The target is the transcription elongation factor GreA from the Microgenomates group.

Target sequence: MKKIIDLKFTKEGFENLRQELQNLTAKRPQVLTRMVAAREQGDLSENAGYHAAKEELARLDYRIRELKMFIKHSEIIKWSQSKTVKPGATVAVETEGQIRKFTIVGNLEADPLKNKISLISPLGAALLGKKVGQMAAVKIPDGQINYKIKTIK

Starting binder, a minibinder of 94 residues: QEADDELVERVLRAARTLWDRYKGGRVSSEEVFRELLERLRSSGDPELVAAFREFLRPDRSDARIFFTMFDSKEAFVRFFRRFIDRVIRERRAQ

Computed backbone of the complex, before any changes:
Amino acid sequence: MKKIIDLKFTKEGFENLRQELQNLTAKRPQVLTRMVAAREQGDLSENAGYHAAKEELARLDYRIRELKMFIKHSEIIKWSQSKTVKPGATVAVETEGQIRKFTIVGNLEADPLKNKISLISPLGAALLGKKVGQMAAVKIPDGQINYKIKTIK
Amino acid sequence: QEADDELVERVLRAARTLWDRYKGGRVSSEEVFRELLERLRSSGDPELVAAFREFLRPDRSDARIFFTMFDSKEAFVRFFRRFIDRVIRERRAQ
Repeated sequence: MKKIIDLKFTKEGFENLRQELQNLTAKRPQVLTRMVAAREQGDLSENAGYHAAKEELARLDYRIRELKMFIKHSEIIKWSQSKTVKPGATVAVETEGQIRKFTIVGNLEADPLKNKISLISPLGAALLGKKVGQMAAVKIPDGQINYKIKTIK
Repeated sequence: QEADDELVERVLRAARTLWDRYKGGRVSSEEVFRELLERLRSSGDPELVAAFREFLRPDRSDARIFFTMFDSKEAFVRFFRRFIDRVIRERRAQ
């Protein structure tokens, strides 16, 4: 069974894709200009500046194509307030007296530094479908962690 | 530039190994995180170590659940690449 690419994005995540595409597209002429200028200044086989710019342009063009594909094929998560944890929700949970918040997002939008967790991760999957007051259990190597759902926004 | 690339590769290699130990069981997420911090300290990059400790502060994160935020080894390694790249970018912007 082949893995299906998860192209589900929140509205914010989709706008971030568009913003990145716009930024990279605007940056491309500058990278191209540096590459051309470096090429005209020396022997191409030994020109480190030219090769660095060429590699940067290749990475930039690859990312631009990738972003266009993501934008074209994305599914926007349609979050509206609900009593049940669904994709797009920001969930406050409590364990051992500490409250933490997580936003449930698609896999490509996940960023633990911003408390955005994938809906298919063990943590995300355990929270999905829960209501305020319910417990969600997440298995870990030395037992499990139990979260109490406090709020769903 | 070249030293930053070597740091990135060392950290990512460590991350892959630690993920395998976590998924193999017998160690807690906290123990795996402590080992990661020790490996980062030995790398000689105090800003990276400080950034991970700040992320791990009890009022910000729960190290026990950190690994449960990822659906795969690839996602776990991708997080570390982003994290290191962010630290390096912030250092260069100063």

Every structure here, and every gain, loss or lack of change in binding, is a computed estimate rather than a measurement.

In the binder, Tyr22 of helix 1 rests on the target's Pro141, and Met69 of helix 4 on its Phe102, Pro112 and Ile117. Do Tyr22→Lys and Met69→Ile together do anything to predicted binding? Yes, they weaken it greatly, so the starting binder remains the best design so far. Lys22 only grazes Pro141, Ile69 no longer reaches Phe102, and the binder loop at 58–62 lets go of the target's Arg100. Lost nonpolar contact is a plausible cause, though neither replacement can be blamed alone.

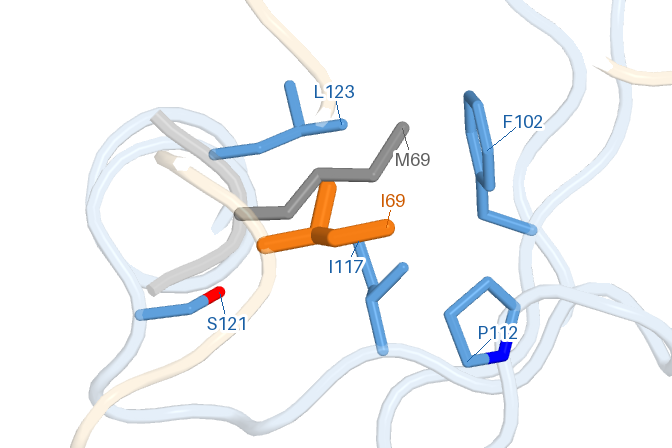
Met69→Ile, with the old side chain gray, the new one orange, and target residues including Phe102, Pro112 and Ile117 blue. Here and below, any dashes link polar atoms that lie close in one sampled model; the discussion ignores those that don't recur across predictions.

The binder's Phe79, in helix 5, lies against the target's Pro112 and Leu113. Is Phe79→Ile expected to enhance or reduce affinity? It is expected to reduce it, and the variant is dropped. Ile79 touches both residues, so the contacts alone do not explain the loss. A flat ring may cover this nonpolar patch better than a smaller, branched side chain.

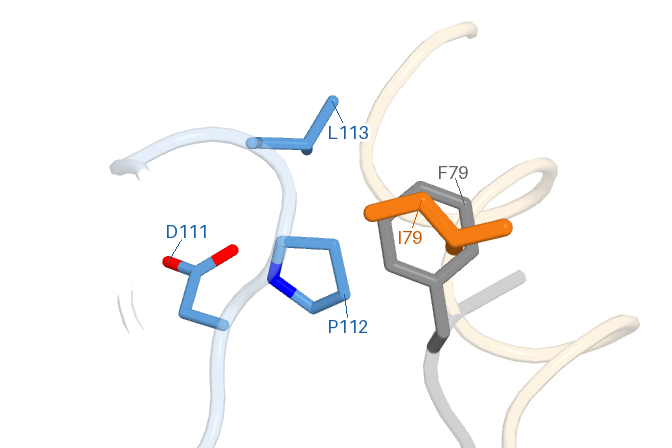
Phe79→Ile beside the target's Asp111, Pro112 and Leu113.

Arg26 sits in a binder loop with no lasting target contact. Is predicted binding worse or better with Arg26→Glu? Neither, and Arg26 stays. Glu26 is equally uninvolved, which probably explains why reversing the charge is tolerated. The 58–62 loop releases the target's Arg100 here too, so that release need not be costly.

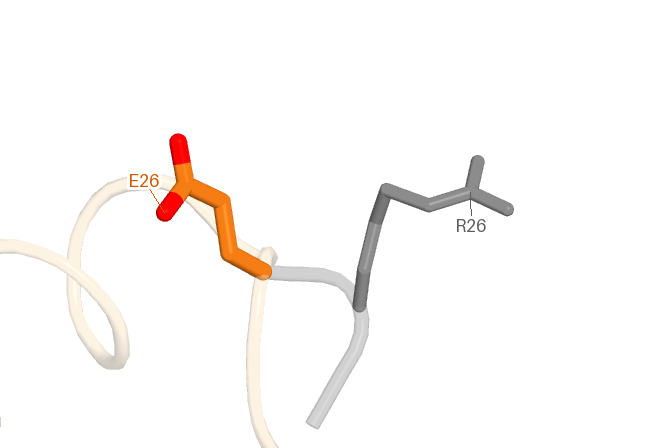
Arg26→Glu, with the old binder laid onto the new pose and no target residue near enough to draw.

The binder's Phe55, in helix 3, touches the target's Pro112 and Leu113, while Phe83, in helix 5, touches Leu113. Would Phe55→Leu with Phe83→Tyr be a predicted gain or loss? Neither one, and the pair is not kept. Leu55 gives up Pro112, but both new side chains still meet Leu113, apparently preserving enough nonpolar cover.

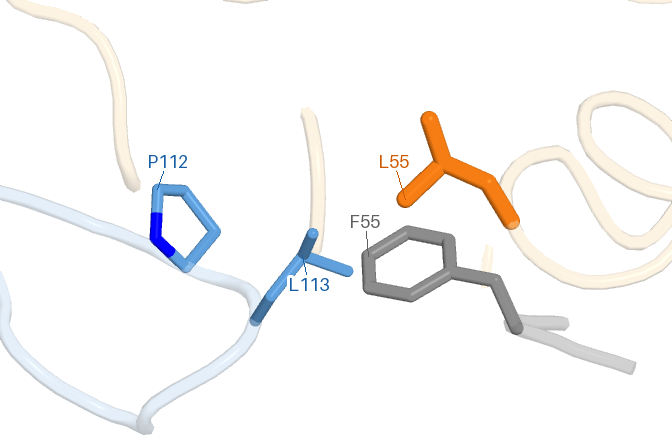
Phe55→Leu next to the target's Pro112 and Leu113.

Thr68, in binder helix 4, touches the target's Val138 and forms a backbone-to-backbone hydrogen bond with its Leu123. How does predicted affinity change with Thr68→Val? It falls, so threonine stays. Val68 keeps both interactions and adds packing against Pro122 and Leu123. Since valine is nearly threonine's shape with a methyl in place of the hydroxyl, that hydroxyl may matter more than extra nonpolar contact.

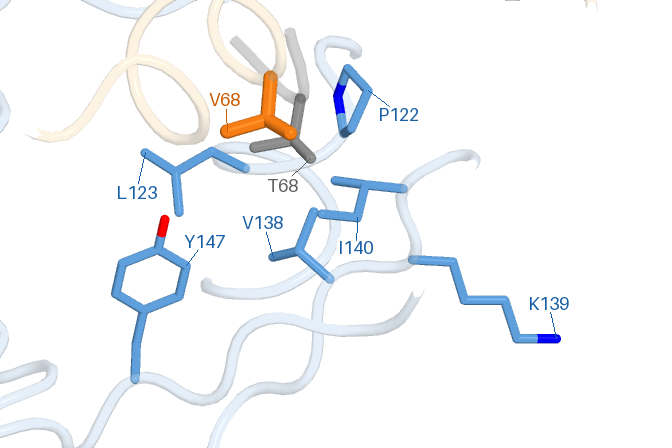
Thr68→Val among target residues including Pro122, Leu123, Val138 and Tyr147.

The binder's loop residue Val27 just brushes the target's Pro141. Does Val27→Leu do anything to predicted binding? Not really, and it is set aside. Leu27 makes the same faint contact, suggesting that its extra carbon finds nothing to fill.

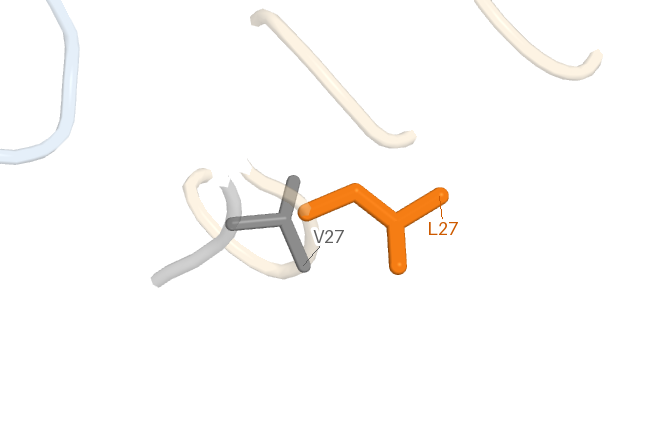
Val27→Leu, with no target residue close enough to be drawn.

Return to the binder's Phe79, on the target's Pro112 and Leu113. Is Phe79→Glu expected to enhance or reduce affinity? A reduction is expected, and phenylalanine is retained. Glu79 keeps Pro112 but loses Leu113 and brings a negative charge near the target's Asp111. The binder's Arg82 also loses its hydrogen bond to the target's Ala110 backbone. As with isoleucine, the ring's broad surface is probably missed, now with repulsion added.

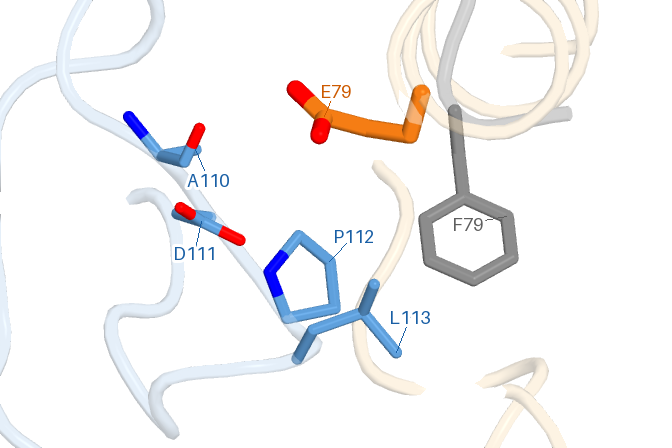
Phe79→Glu beside the target's Ala110, Asp111, Pro112 and Leu113.

Arg60, in a binder loop, makes only glancing contact with the target's Arg100. Is predicted binding worse or better with Arg60→Ala? Better, and this variant becomes the best design so far. Ala60 has no steady target contact, but the binder's Asp62 now forms a salt bridge with Arg100, while the backbone hydrogen bonds from Pro58 and Ser61 disappear. Removing a positive charge near Arg100 plausibly relieves repulsion. The binder's Ser29 also gains hydrogen bonds to the target's Asp142, though these appeared in unimproved variants too.

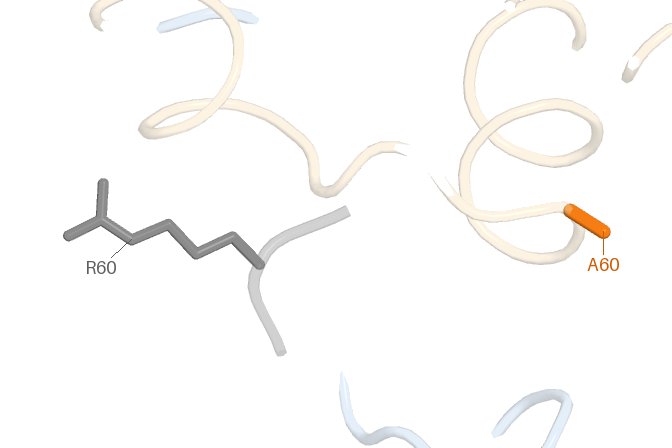
Arg60→Ala, with the old binder overlaid on the new pose and no target residue within drawing range.

In this new background, the binder's Thr68 hydrogen-bonds to the target's Tyr147 as well as meeting Leu123 and Val138, and Phe55 still covers Pro112 and Leu113. Would Phe55→Leu with Thr68→Asn be a predicted gain or loss? A large loss, and both are discarded. Asn68 keeps the backbone bond and Val138 and adds Pro122, but loses the bond to Tyr147. Leu55 loses Pro112, and the binder's Arg86 leaves Leu113. Leucine was tolerated in an earlier pair, so suspicion falls on asparagine, without proof.

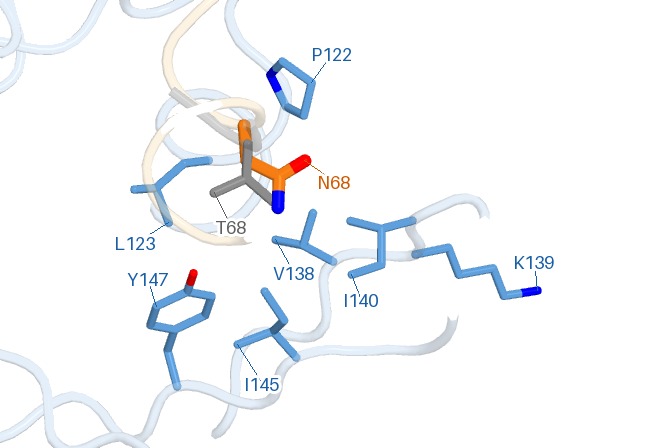
Thr68→Asn amid target residues including Pro122, Leu123, Val138 and Tyr147.

The binder's Phe55 and Met69 share the target's Pro112, with Phe55 also on Leu113 and Met69 on Phe102 and Ile117. What happens to predicted affinity with Phe55→Ile and Met69→Val? It falls, and neither is adopted. Ile55 loses Pro112, Val69 loses Phe102, and the binder's Arg86 again leaves Leu113. Both branched substitutes tried at 69 miss Phe102, hinting that methionine's reach matters, although neither was tried alone.

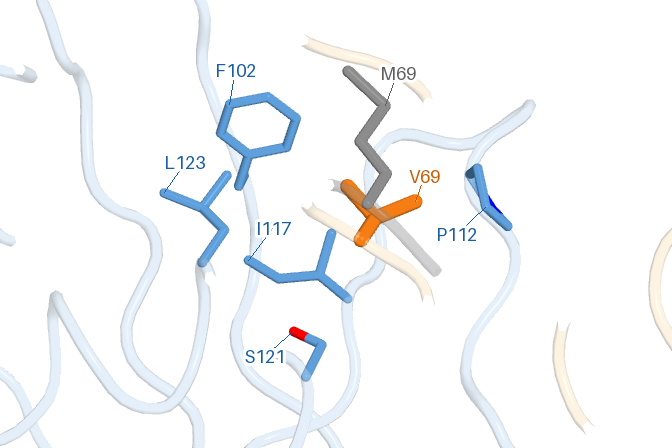
Met69→Val near target residues including Phe102, Pro112 and Ile117.

Ser29, in binder helix 2, hydrogen-bonds to the target's Asp142 through both backbone and side chain, and Arg82, in helix 5, bonds to the target's Ala110 backbone. Do Ser29→Met and Arg82→Tyr do anything to predicted binding? Yes, they weaken it sharply and are rejected. Met29 merely skims Asp142, Tyr82 skims Asp111 and Leu113, and the binder's Arg86 slips off Leu113. Losing polar contacts at two separate sites probably contributes, in unknown shares.

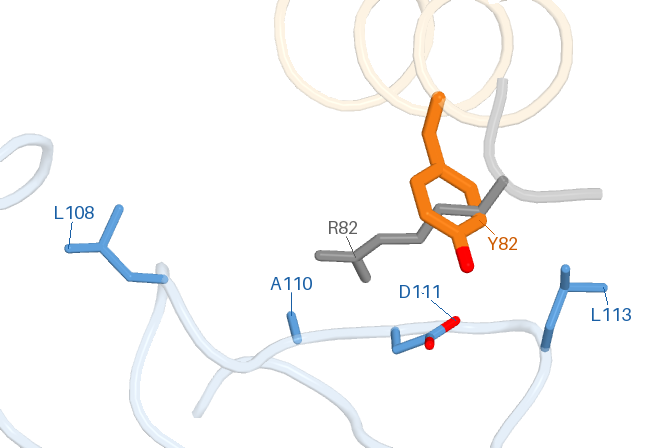
Arg82→Tyr by the target's Leu108, Ala110, Asp111 and Leu113.

Gly25, in a binder loop, lightly touches the target's Pro141. Is Gly25→Phe expected to enhance or reduce affinity? It is expected to reduce it greatly, so glycine stays. Phe25 makes no steady target contact, and so small a change in contacts cannot account for the result. The loop may need a backbone shape that glycine adopts more easily than other residues.

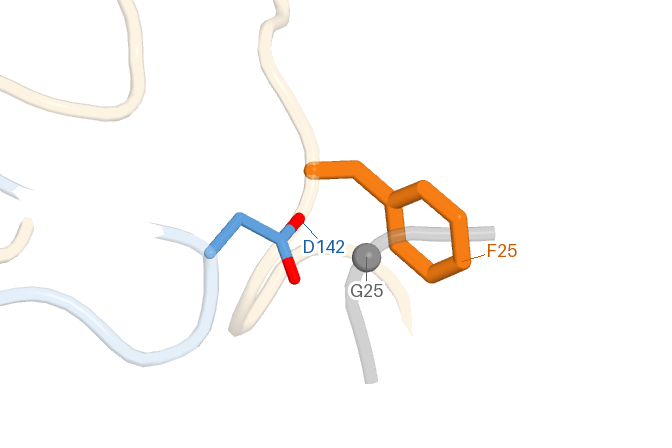
Gly25→Phe near the target's Asp142, with the old binder laid onto the new pose.

Consider again the binder's Phe55, on the target's Pro112 and Leu113, and Arg82, bonded to the Ala110 backbone. Is predicted binding worse or better with Phe55→Tyr and Arg82→Lys? It is about unchanged, and the best design so far stands. Tyr55 keeps both contacts and adds a hydrogen bond to the Pro112 backbone, while Lys82 only brushes Ala110, Asp111 and Leu113. A gain may offset a loss, or keeping a ring at 55 and a positive charge at 82 may be enough.

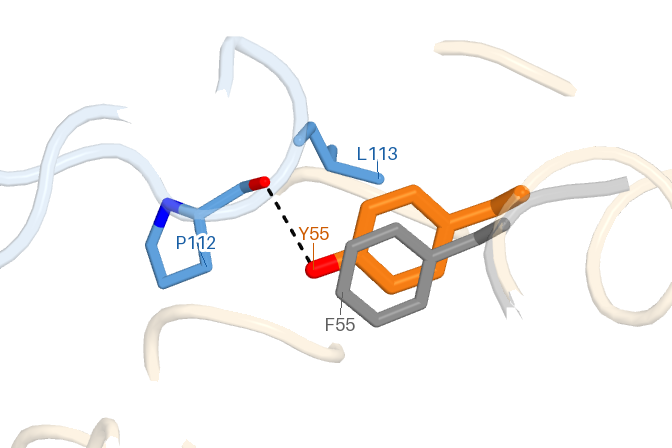
Phe55→Tyr against the target's Pro112 and Leu113.

The binder's loop residue Ser28 grazes the target's Asp142, while Arg64, in helix 4, forms a salt bridge with the target's Glu96 and lies along Ile140 and Ile145. Would Ser28→Thr with Arg64→Lys be a predicted gain or loss? Neither one, so they are left out. Thr28 sits more closely against Asp142, and Lys64 keeps both isoleucines but loses the salt bridge. That bridge seems dispensable, unless threonine is compensating.

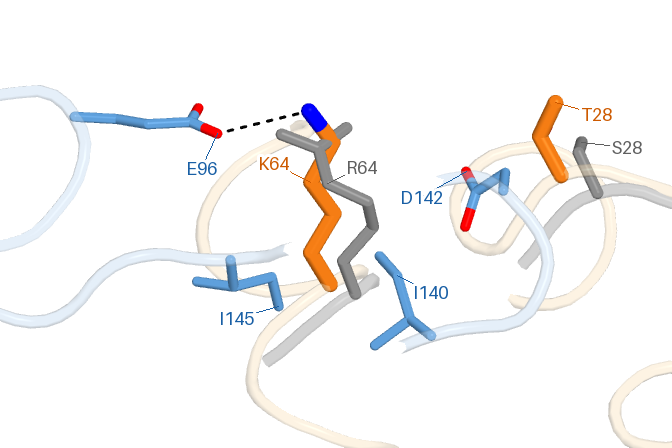
Arg64→Lys and Ser28→Thr with the target's Glu96, Ile140, Asp142 and Ile145.

Ile65, in binder helix 4, now rests on the target's Thr95 and Arg100, and Phe79 on its Pro112 and Leu113. How does predicted affinity respond to Ile65→Asp with Phe79→Ile? It falls steeply, and the variant is abandoned. Asp65 takes over the Arg100 salt bridge from the binder's Asp62, and touches and hydrogen-bonds to the target's Tyr147. However, Ile79 loses Leu113, and the binder's Phe55 loses Pro112. Phe79→Ile was already unfavorable alone, so it may mask whatever aspartate does.

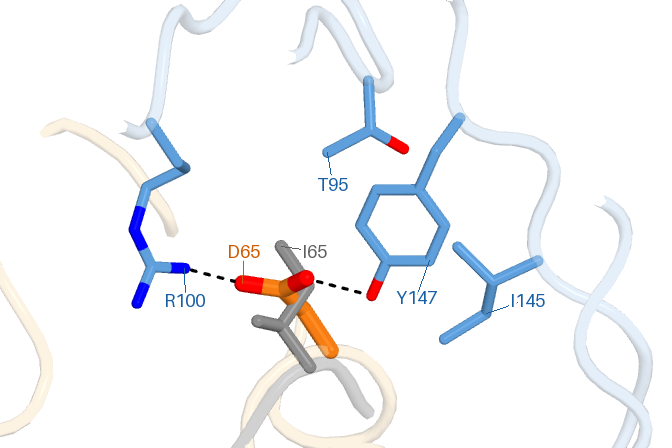
Ile65→Asp among the target's Thr95, Arg100, Ile145 and Tyr147.

Leu56, in binder helix 3, has faint contact with the target's Arg100, and Arg82 bonds to the target's Ala110 backbone. Do Leu56→Lys and Arg82→His do anything to predicted binding? Yes, they weaken it, and neither is kept. Both new side chains lack steady target contacts, and the binder's Arg86 leaves Leu113. Histidine, like tyrosine, is largely uncharged, so a cation near the target's Asp111 may be missed. Lysine's charge near Arg100 could also be responsible.

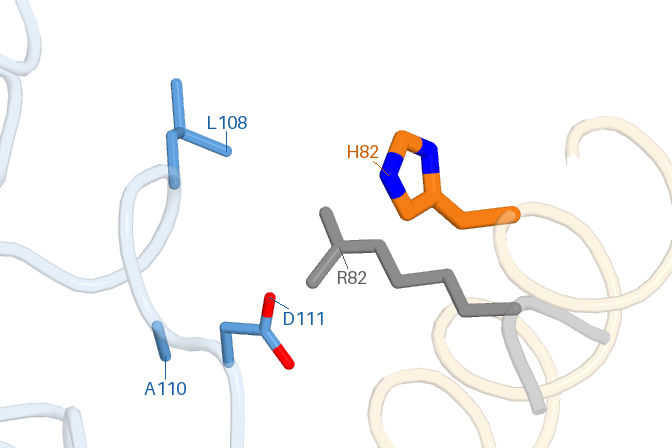
Arg82→His near the target's Leu108, Ala110 and Asp111.

The binder's loop residue Asp59 brushes the target's Gln98, and Ile65 rests on its Thr95 and Arg100. Are Asp59→Met and Ile65→Glu expected to enhance or reduce affinity? They are expected to enhance it, and both are carried forward. Glu65 forms a salt bridge with Arg100, hydrogen-bonds to Tyr147 and packs against Ile145 and Tyr147. Met59 only grazes Arg100, which the binder's Pro58 now leans on. The salt bridges from the binder's Asp62 and Arg64 are lost. Glutamate's mix of charge and carbon chain plausibly suits this partly polar site, but its share cannot be separated from methionine's.

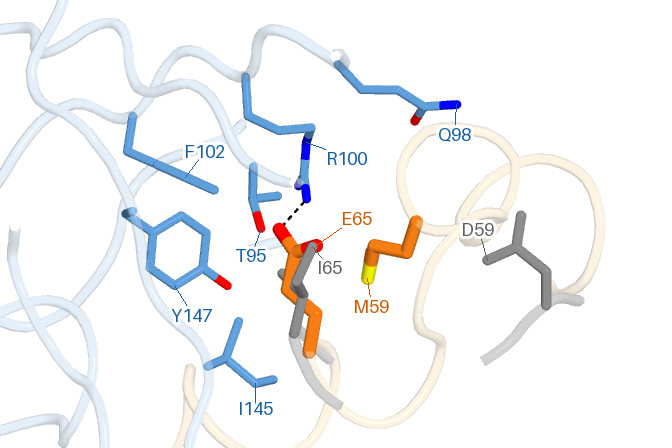
Ile65→Glu and Asp59→Met with target residues including Gln98, Arg100, Ile145 and Tyr147.

This variant is the best overall. It carries Asp59→Met, Arg60→Ala and Ile65→Glu, has a confidently modelled interface, and is predicted to bind far better than the starting binder.

Final sequence: QEADDELVERVLRAARTLWDRYKGGRVSSEEVFRELLERLRSSGDPELVAAFREFLRPMASDAREFFTMFDSKEAFVRFFRRFIDRVIRERRAQ

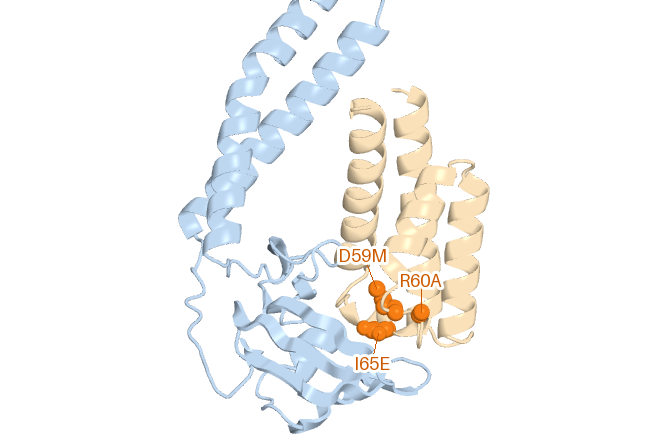
The final complex, with the target pale blue, the binder pale orange, and side chains that differ from the start as orange spheres.

The predictions favor broad nonpolar cover of the target's Pro112, Leu113 and Phe102, supplied by the binder's Phe79, Met69, Phe55 and Phe83. Position 79 does best with its ring, and 69 seems to need length. In paired replacements, 55 tolerates leucine or tyrosine and 83 tolerates tyrosine.

Around that patch, they favor threonine at binder position 68 by the target's Leu123 and Val138, glycine at 25 and, less certainly, Tyr22 on the target's Pro141, Ser29 at its Asp142 and a positive residue at 82. Near the target's Arg100, they favor alanine over arginine at 60, and glutamate at 65 together with methionine at 59. They argue against shrinking or acidifying 79, replacing Thr68 with valine, putting a bulky ring at 25, and probably against positive charge beside Arg100. The replacements tried at 26, 27, 28 and 64 make little predicted difference.